Mutating a minibinder against an actinomycete polyketide cyclase

The target is a polyketide cyclase from Actinomycetes, possibly a single domain of it: MRSSAVVQAPAGFVWDFLHVYANDLEWRSGLEKMAQTPPGPVRDGARVEETLRVLGRVVESVVEVADVREGHSFAWRVVGGATAEGSRAVTAVGEQACRVDIVKRVTLTGSDRLLRPVIAAVITRTERGDLRRVKHLLERSWQSR

The starting minibinder: NDLREEAKEELEELRKRLEDFFGSSDDDESDKEPAKKFLKIFAGMEEAIDSDPEEVEKIREILEELYKAIILAMAA

Backbone model:
């Protein structure tokens, strides 16, 4: 599943914000705690520990970062049996504008294909809201420089 | 019987939270199809719990998988 937004700020400015998971506390829905090891800009093998609240449940997840392409993209994968993976990418579309692409793929292991549309809808709506928030945050931050 | 009641409570709780999640959207058009589908699925599960005690464990497993999938969807 892919979600995209155009951000009216330079790709480098947007990248600098998006490849540091500590910043996610400012825009991701349901994120209550986050610890990235090592802290700061993501590197291959970085570990991200999150405490999430979703639909009334508080849960912890751990992901590992891989395939970092500095200034452009990185990937991540959930650690520990359950399967989700994704990526974040920033692509310049002008000197003062870029496109952010967020990809997320959740692998379902049971016979719950009936629930796939509900799960997809929750993901899409959450991603759309999060992208809207980070877009507005970054555009305001850039304008206030 | 206790398992049946637990399953009903879990199903009702999740249904209510999903209704709130979809109902609080500013974008009604993107939510219409999934909302119809989830309500239909949940109505079917509620009916199965009332009609067939053997379905309770299947339904509880489905609910657990739904929660796990949604939690994973919120990751990173």
């Amino acid at each position: 599943m892919r979600s995209s937004a155009v951000v009216q700020a330079p790709a480098g400015f947007v990248w600098d914000f998006l490849h540091v998971y500590a910043n996610d506390l400012e825009w991701r829905s349901g994120l209550e705690k986050m610890a990235q090891t090592p802290p700061g800009p993501v590197r291959d093998g970085a570990r991200v520990e999150e405490t999430l609240r979703v639909l009334g449940r508080v849960v912890e997840s751990v992901v590992e970062v891989a395939d970092v392409r500095e200034g452009h993209s990185f990937a991540w994968r959930v650690v520990g049996g359950a399967t989700a993976e994704g990526s974040r990418a920033v692509t310049a579309v002008g000197e003062q504008a870029c496109r952010v692409d967020i990809v997320k793929r959740v692998t379902l292991t049971g016979s719950d294909r009936l629930l796939r549309p509900v799960i997809a809808a929750v993901i899409t709506r959450t991603e759309r809201g999060d992208l809207r928030r980070v877009k507005h945050l970054l555009e305001r931050s850039w304008q206030s420089r | 019987n206790d398992l049946r009641e637990e399953a009903k409570e879990e199903l009702e709780e999740l249904r209510k939270r999903l209704e709130d999640f979809f109902g609080s959207s500013d974008d009604d058009e993107s939510d219409k199809e999934p909302a119809k589908k989830f309500l239909k699925i949940f109505a079917g599960m509620e009916e199965a719990i009332d009609s067939d005690p053997e379905e309770v464990e299947k339904i509880r497993e489905i609910l657990e998988e739904l929660y796990k999938a949604i939690i994973l969807a919120m990751a990173a």

All structures and binding effects here are computed, and nothing has been measured.

The first variant, M74R at the end of the binder's third helix, leaves predicted affinity about the same. Arginine keeps methionine's contacts with target V54 and T126 and adds salt bridges to E127 and D130, but it also lands near the target's positive K104, which may offset them. The starting design remains the parent, meaning the best so far, on which the next variant is built.

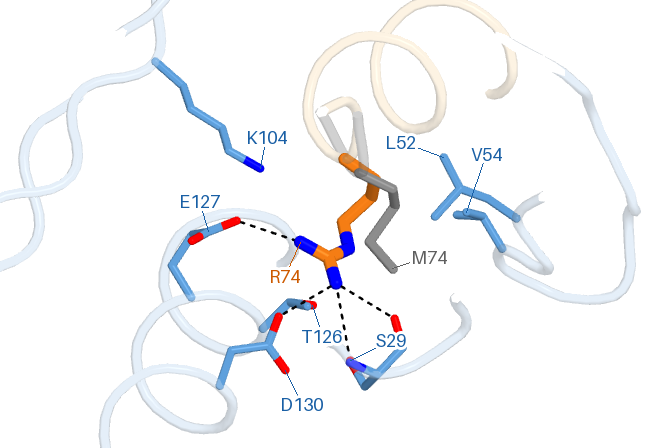
M74R near target S29, K104, E127 and D130, with the old side chain gray, the new one orange and target residues blue. Dashes in these pictures mark polar contacts in a single prediction; the text follows the consensus of the predictions, so the two can differ.

E65D and A73N, both in helix 3, together give a predicted gain. Asparagine keeps alanine's contact with target I123 and its backbone hydrogen bond to K104, and also reaches V106. Binder residue 65 only grazes a target loop in either form. The added reach at 73 is a plausible cause, but the two effects cannot be separated. Both mutations go into the parent.

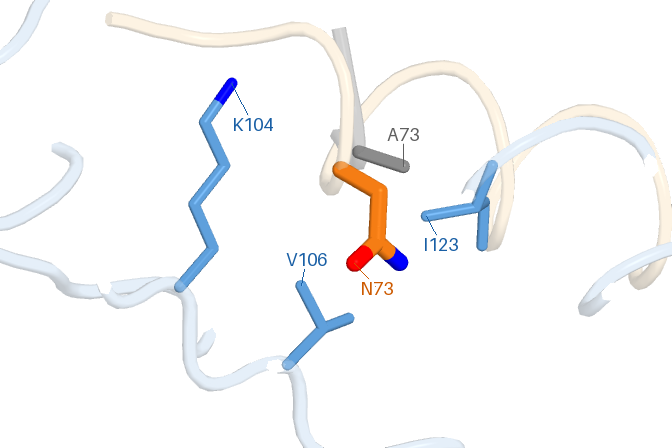
A73N with target K104, V106 and I123.

With L18I in helix 1, computed binding goes down. Leucine touches both L55 and V118 of the target, whereas isoleucine touches only L55. The two are equally hydrophobic, so branching closer to the backbone probably gives the wrong shape to span that gap.

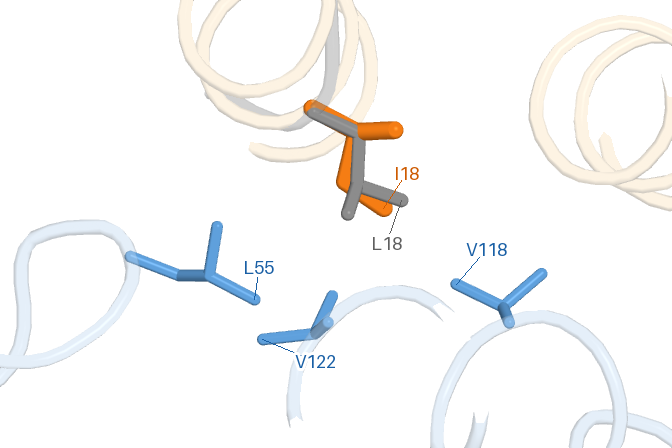
L18I with target L55, V118 and V122.

A76G, at the binder's C-terminus, is disfavored by the calculation. Backbone hydrogen bonds to target E50 and R88 survive and others appear, but the methyl group that nestled against Y21, V63 and W76 is gone. Filling that small hydrophobic niche seems to be worth more than the extra bonds.

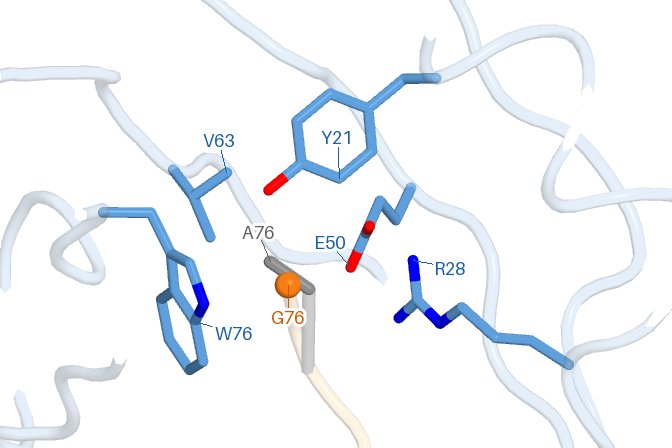
A76G with target Y21, E50, V63 and W76.

F21E in helix 1 brings a large predicted loss. The phenylalanine lies against target V122 and R125, and with glutamate the binder can no longer be placed reliably. An acid might look like a partner for R125, but the site appears to need a broad nonpolar surface.

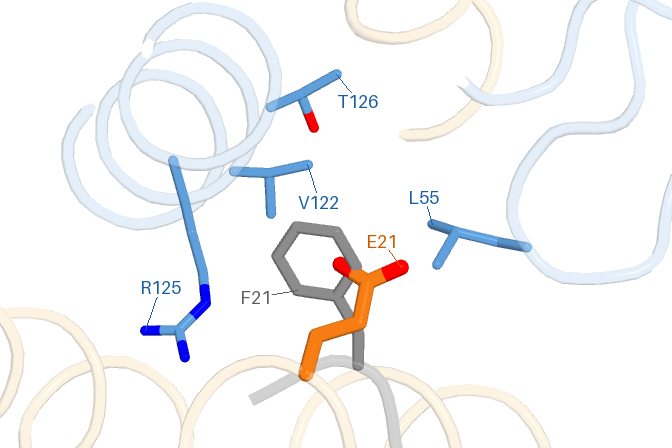
F21E with target L55, V122, R125 and T126.

When M45K in helix 2 is combined with M74S, the modelled interface deteriorates. Lysine gives up methionine's contact with target L115, while serine keeps the backbone hydrogen bond to R28 but falls short of V54 and T126. Both mutations remove nonpolar contact, and either could be responsible.

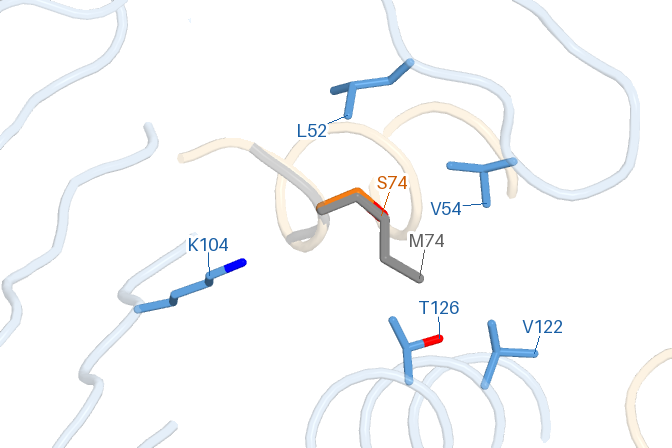
M74S with target L52, V54 and T126.

D31E in helix 2 makes no real difference to computed binding. Both acids rest against target R125 and form a salt bridge with it, so the extra methylene has no visible job in this parent. It is not kept.

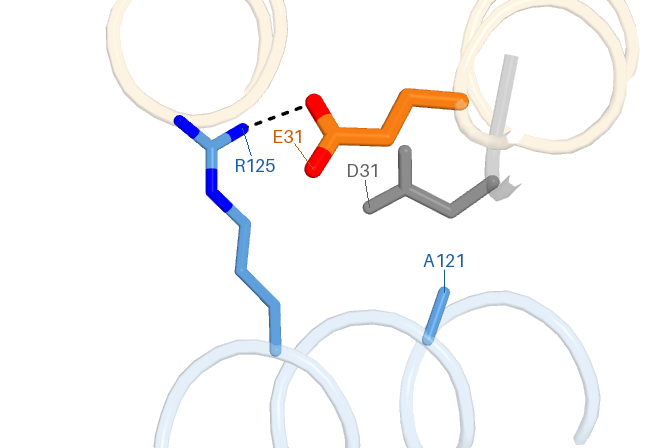
D31E with target A121 and R125.

Predicted affinity falls sharply with F21P, and no dependable binding mode emerges. Like glutamate, proline removes the ring that covered target V122 and R125, and it may also distort helix 1. Two such different replacements suggest that the ring itself matters.

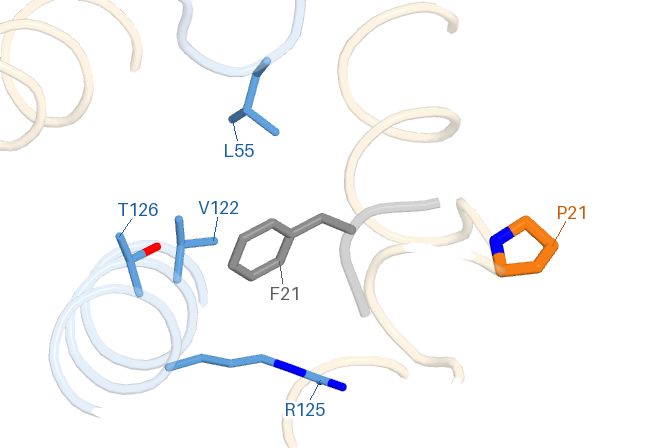
F21P laid onto the parent's pose, with target V122 and R125.

M74T yields a predicted loss. Threonine still touches target V54 and retains the backbone bond to R28, but it no longer reaches T126. A short, branched side chain apparently cannot stand in for the long arm of methionine or arginine.

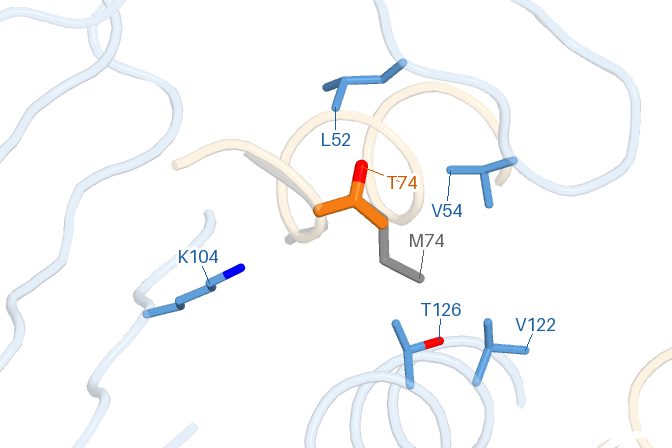
M74T with target V54, V122 and T126.

The pair L14K and F42E, in helices 1 and 2, is strongly disfavored by the calculation. Binder L14 had leaned on target L55, and F42 only brushed L115. The variant has no trustworthy pose. Putting charges at two hydrophobic positions could upset the interface or the binder's own core, and neither mutation can be singled out.

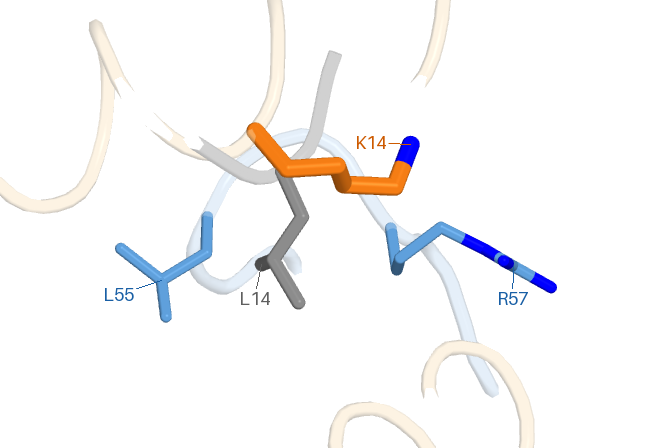
L14K with target L55 and R57.

For F38R in helix 2, predicted affinity holds steady. Phenylalanine's contact with target V118 is exchanged for contacts with P117 and A121 on the same helix. Arginine's aliphatic stem may supply enough nonpolar surface to break even. The parent keeps F38.

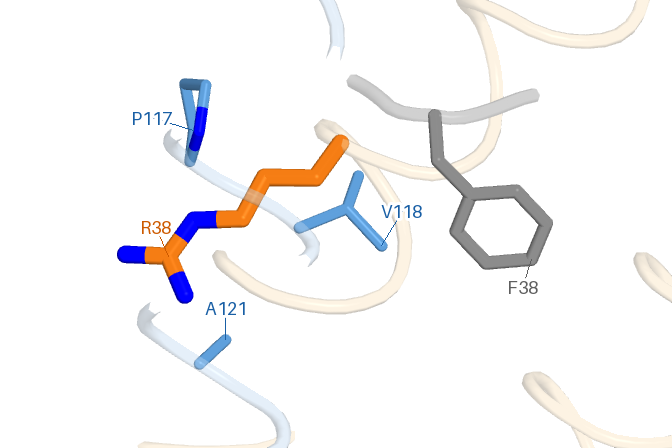
F38R with target P117, V118 and A121.

F22L, at the end of helix 1, makes computed binding go down. Leucine still meets target A121 and V122, but both the side-chain contact and the backbone hydrogen bond with R125 disappear. The smaller side chain probably fills this spot less well than the flat ring.

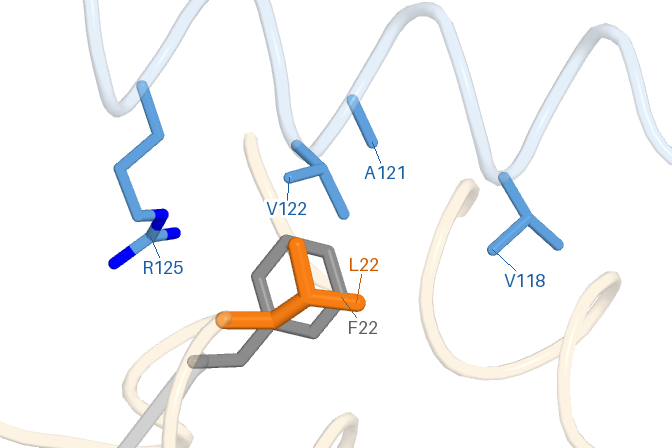
F22L with target A121, V122 and R125.

M74F lowers predicted affinity. The ring actually touches more of the target, adding S29, L52 and V122, while binder L18 loses target V118 and binder I70 shifts from V54 to L55. Rigid bulk may be nudging its neighbors out of place, so more contacts need not mean a better fit.

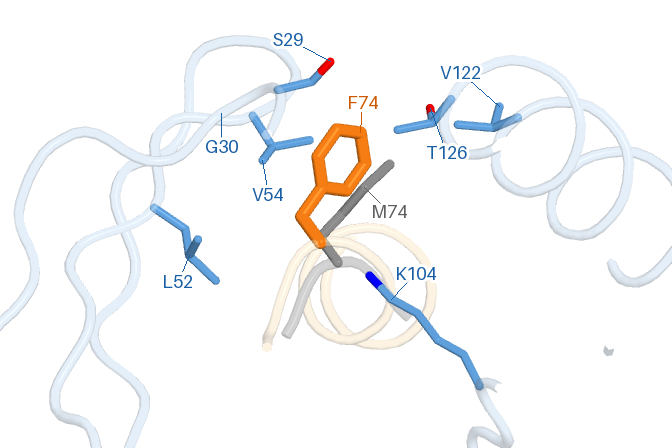
M74F with target S29, L52, V54, V122 and T126.

With D27A, in the loop between helices 1 and 2, the modelled interface improves. Aspartate had a salt bridge to target R132, and alanine merely skims R125. Elsewhere, binder Y67 regains a hydrogen bond to the target's L55 backbone, while F22 and M45 lose contacts. These changes do not clearly explain the gain, though the salt bridge is evidently dispensable. D27A joins the parent.

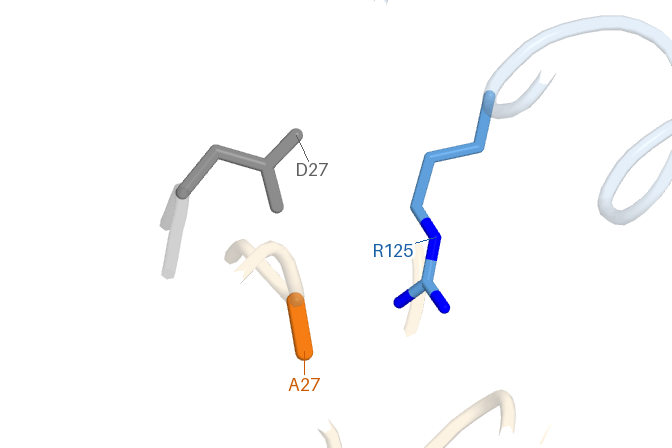
D27A near target R125, with the old binder laid onto the new pose.

On this new parent, M74N is a predicted loss. Asparagine keeps the backbone bond to target R28 and the contact with V54, so the contacts offer little explanation. Taken with the earlier substitutions, it suggests that position 74 suits a long, flexible side chain better than a short or rigid one.

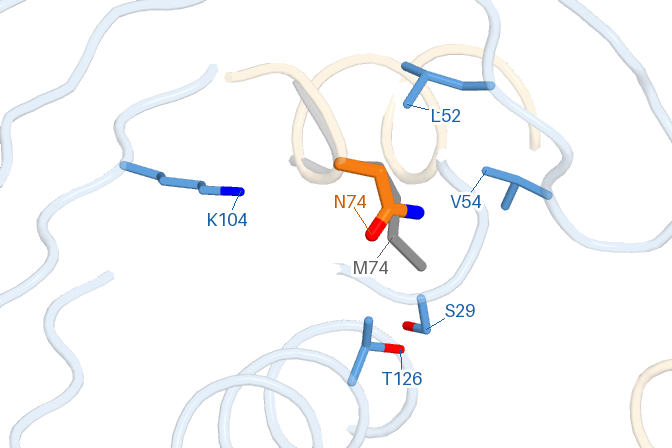
M74N with target S29, V54 and T126.

Next door, N73M sends computed binding down. Methionine preserves asparagine's interactions and adds side-chain contact with target M1 and K104. No lost contact accounts for the result, but this spot may simply prefer a compact residue.

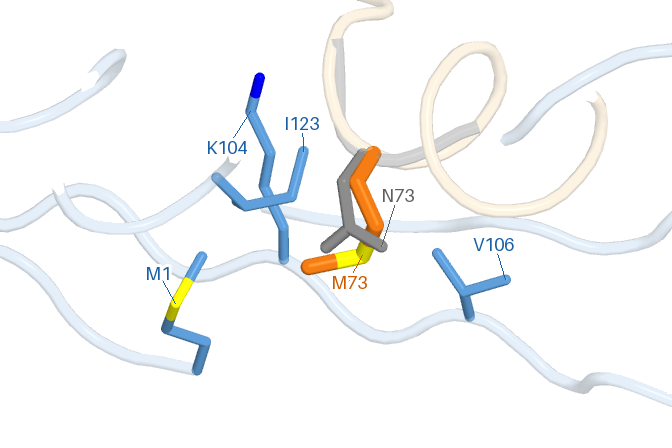
N73M with target M1, K104, V106 and I123.

S24W, in the loop after helix 1, causes a steep fall in predicted affinity. Serine donates or accepts a hydrogen bond at target R125, whereas tryptophan finds no stable contact. Binder F21 also loses its backbone bond to R125 and D31 its salt bridge, although F22 picks up contacts there. The bulky ring probably disrupts the polar network around this arginine.

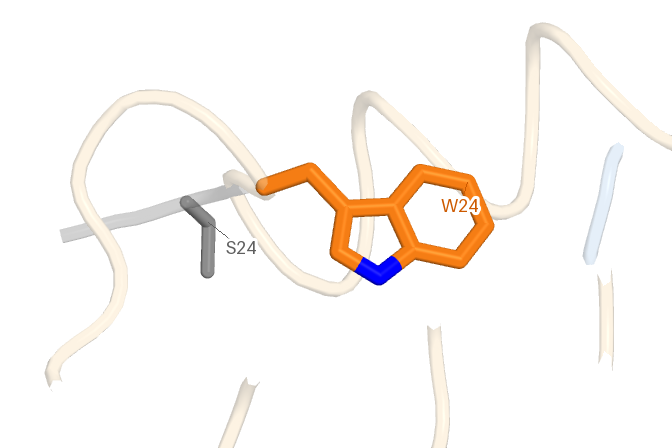
S24W, with the old binder laid onto the new pose and no target residue near enough to draw.

With F22Y, the modelled interface deteriorates badly. In this parent the phenylalanine sits against target V118 and A121, and adding just a hydroxyl leaves the binder without a credible pose. There may be neither room nor a hydrogen-bond partner for it. Together with F22L, this points to a close fit for phenylalanine.

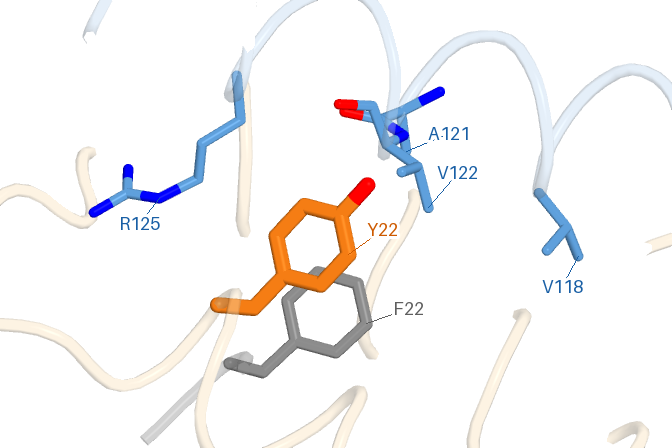
F22Y with target V118, A121, V122 and R125.

D31E, now on the parent carrying D27A, is favored by the calculation. The salt bridge to target R125 persists, while binder F21 gains contact with A121 and D26 with R125. The same mutation was neutral earlier, so the longer acid may help only once the nearby loop has changed. It is kept.

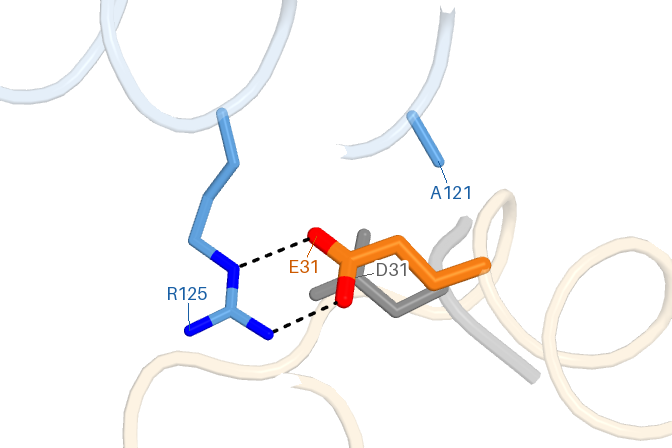
D31E with target A121 and R125.

The best design overall carries D27A, D31E, E65D and A73N, and shows a large predicted gain over the start, with a confidently modelled interface: NDLREEAKEELEELRKRLEDFFGSSDADESEKEPAKKFLKIFAGMEEAIDSDPEEVEKIREILEDLYKAIILNMAA

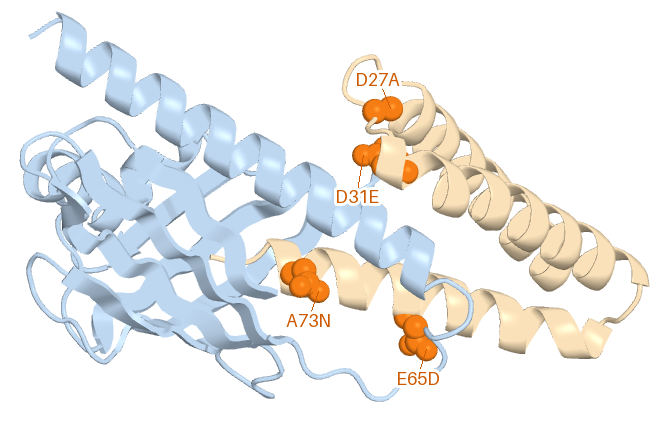
The final complex, with the target pale blue, the binder pale orange and side chains that differ from the start as orange spheres.

For this target, the predictions favor nonpolar cover over the helix bearing V118, A121 and V122, and over the nearby V54 and L55. On the binder, that means phenylalanine at 21 and 22 and leucine at 18, with L14, I41, L66, Y67, I70 and I71 extending the modelled contact surface. Position 38 is more forgiving and accepts arginine. Target R125 is best served by a small hydrogen-bonding residue at binder 24 and an acid at 31, preferably glutamate when 27 is alanine.

At the binder's C-terminal end, the calculation favors a compact residue at 73, a long flexible one at 74 and alanine's methyl at 76, alongside backbone hydrogen bonds to target R28, E50, R88 and K104. The things to avoid are charge or proline at 21, leucine or tyrosine at 22, bulk at 24, paired charges at 14 and 42, and short or aromatic side chains at 74. Extra contacts and salt bridges do not by themselves raise predicted affinity.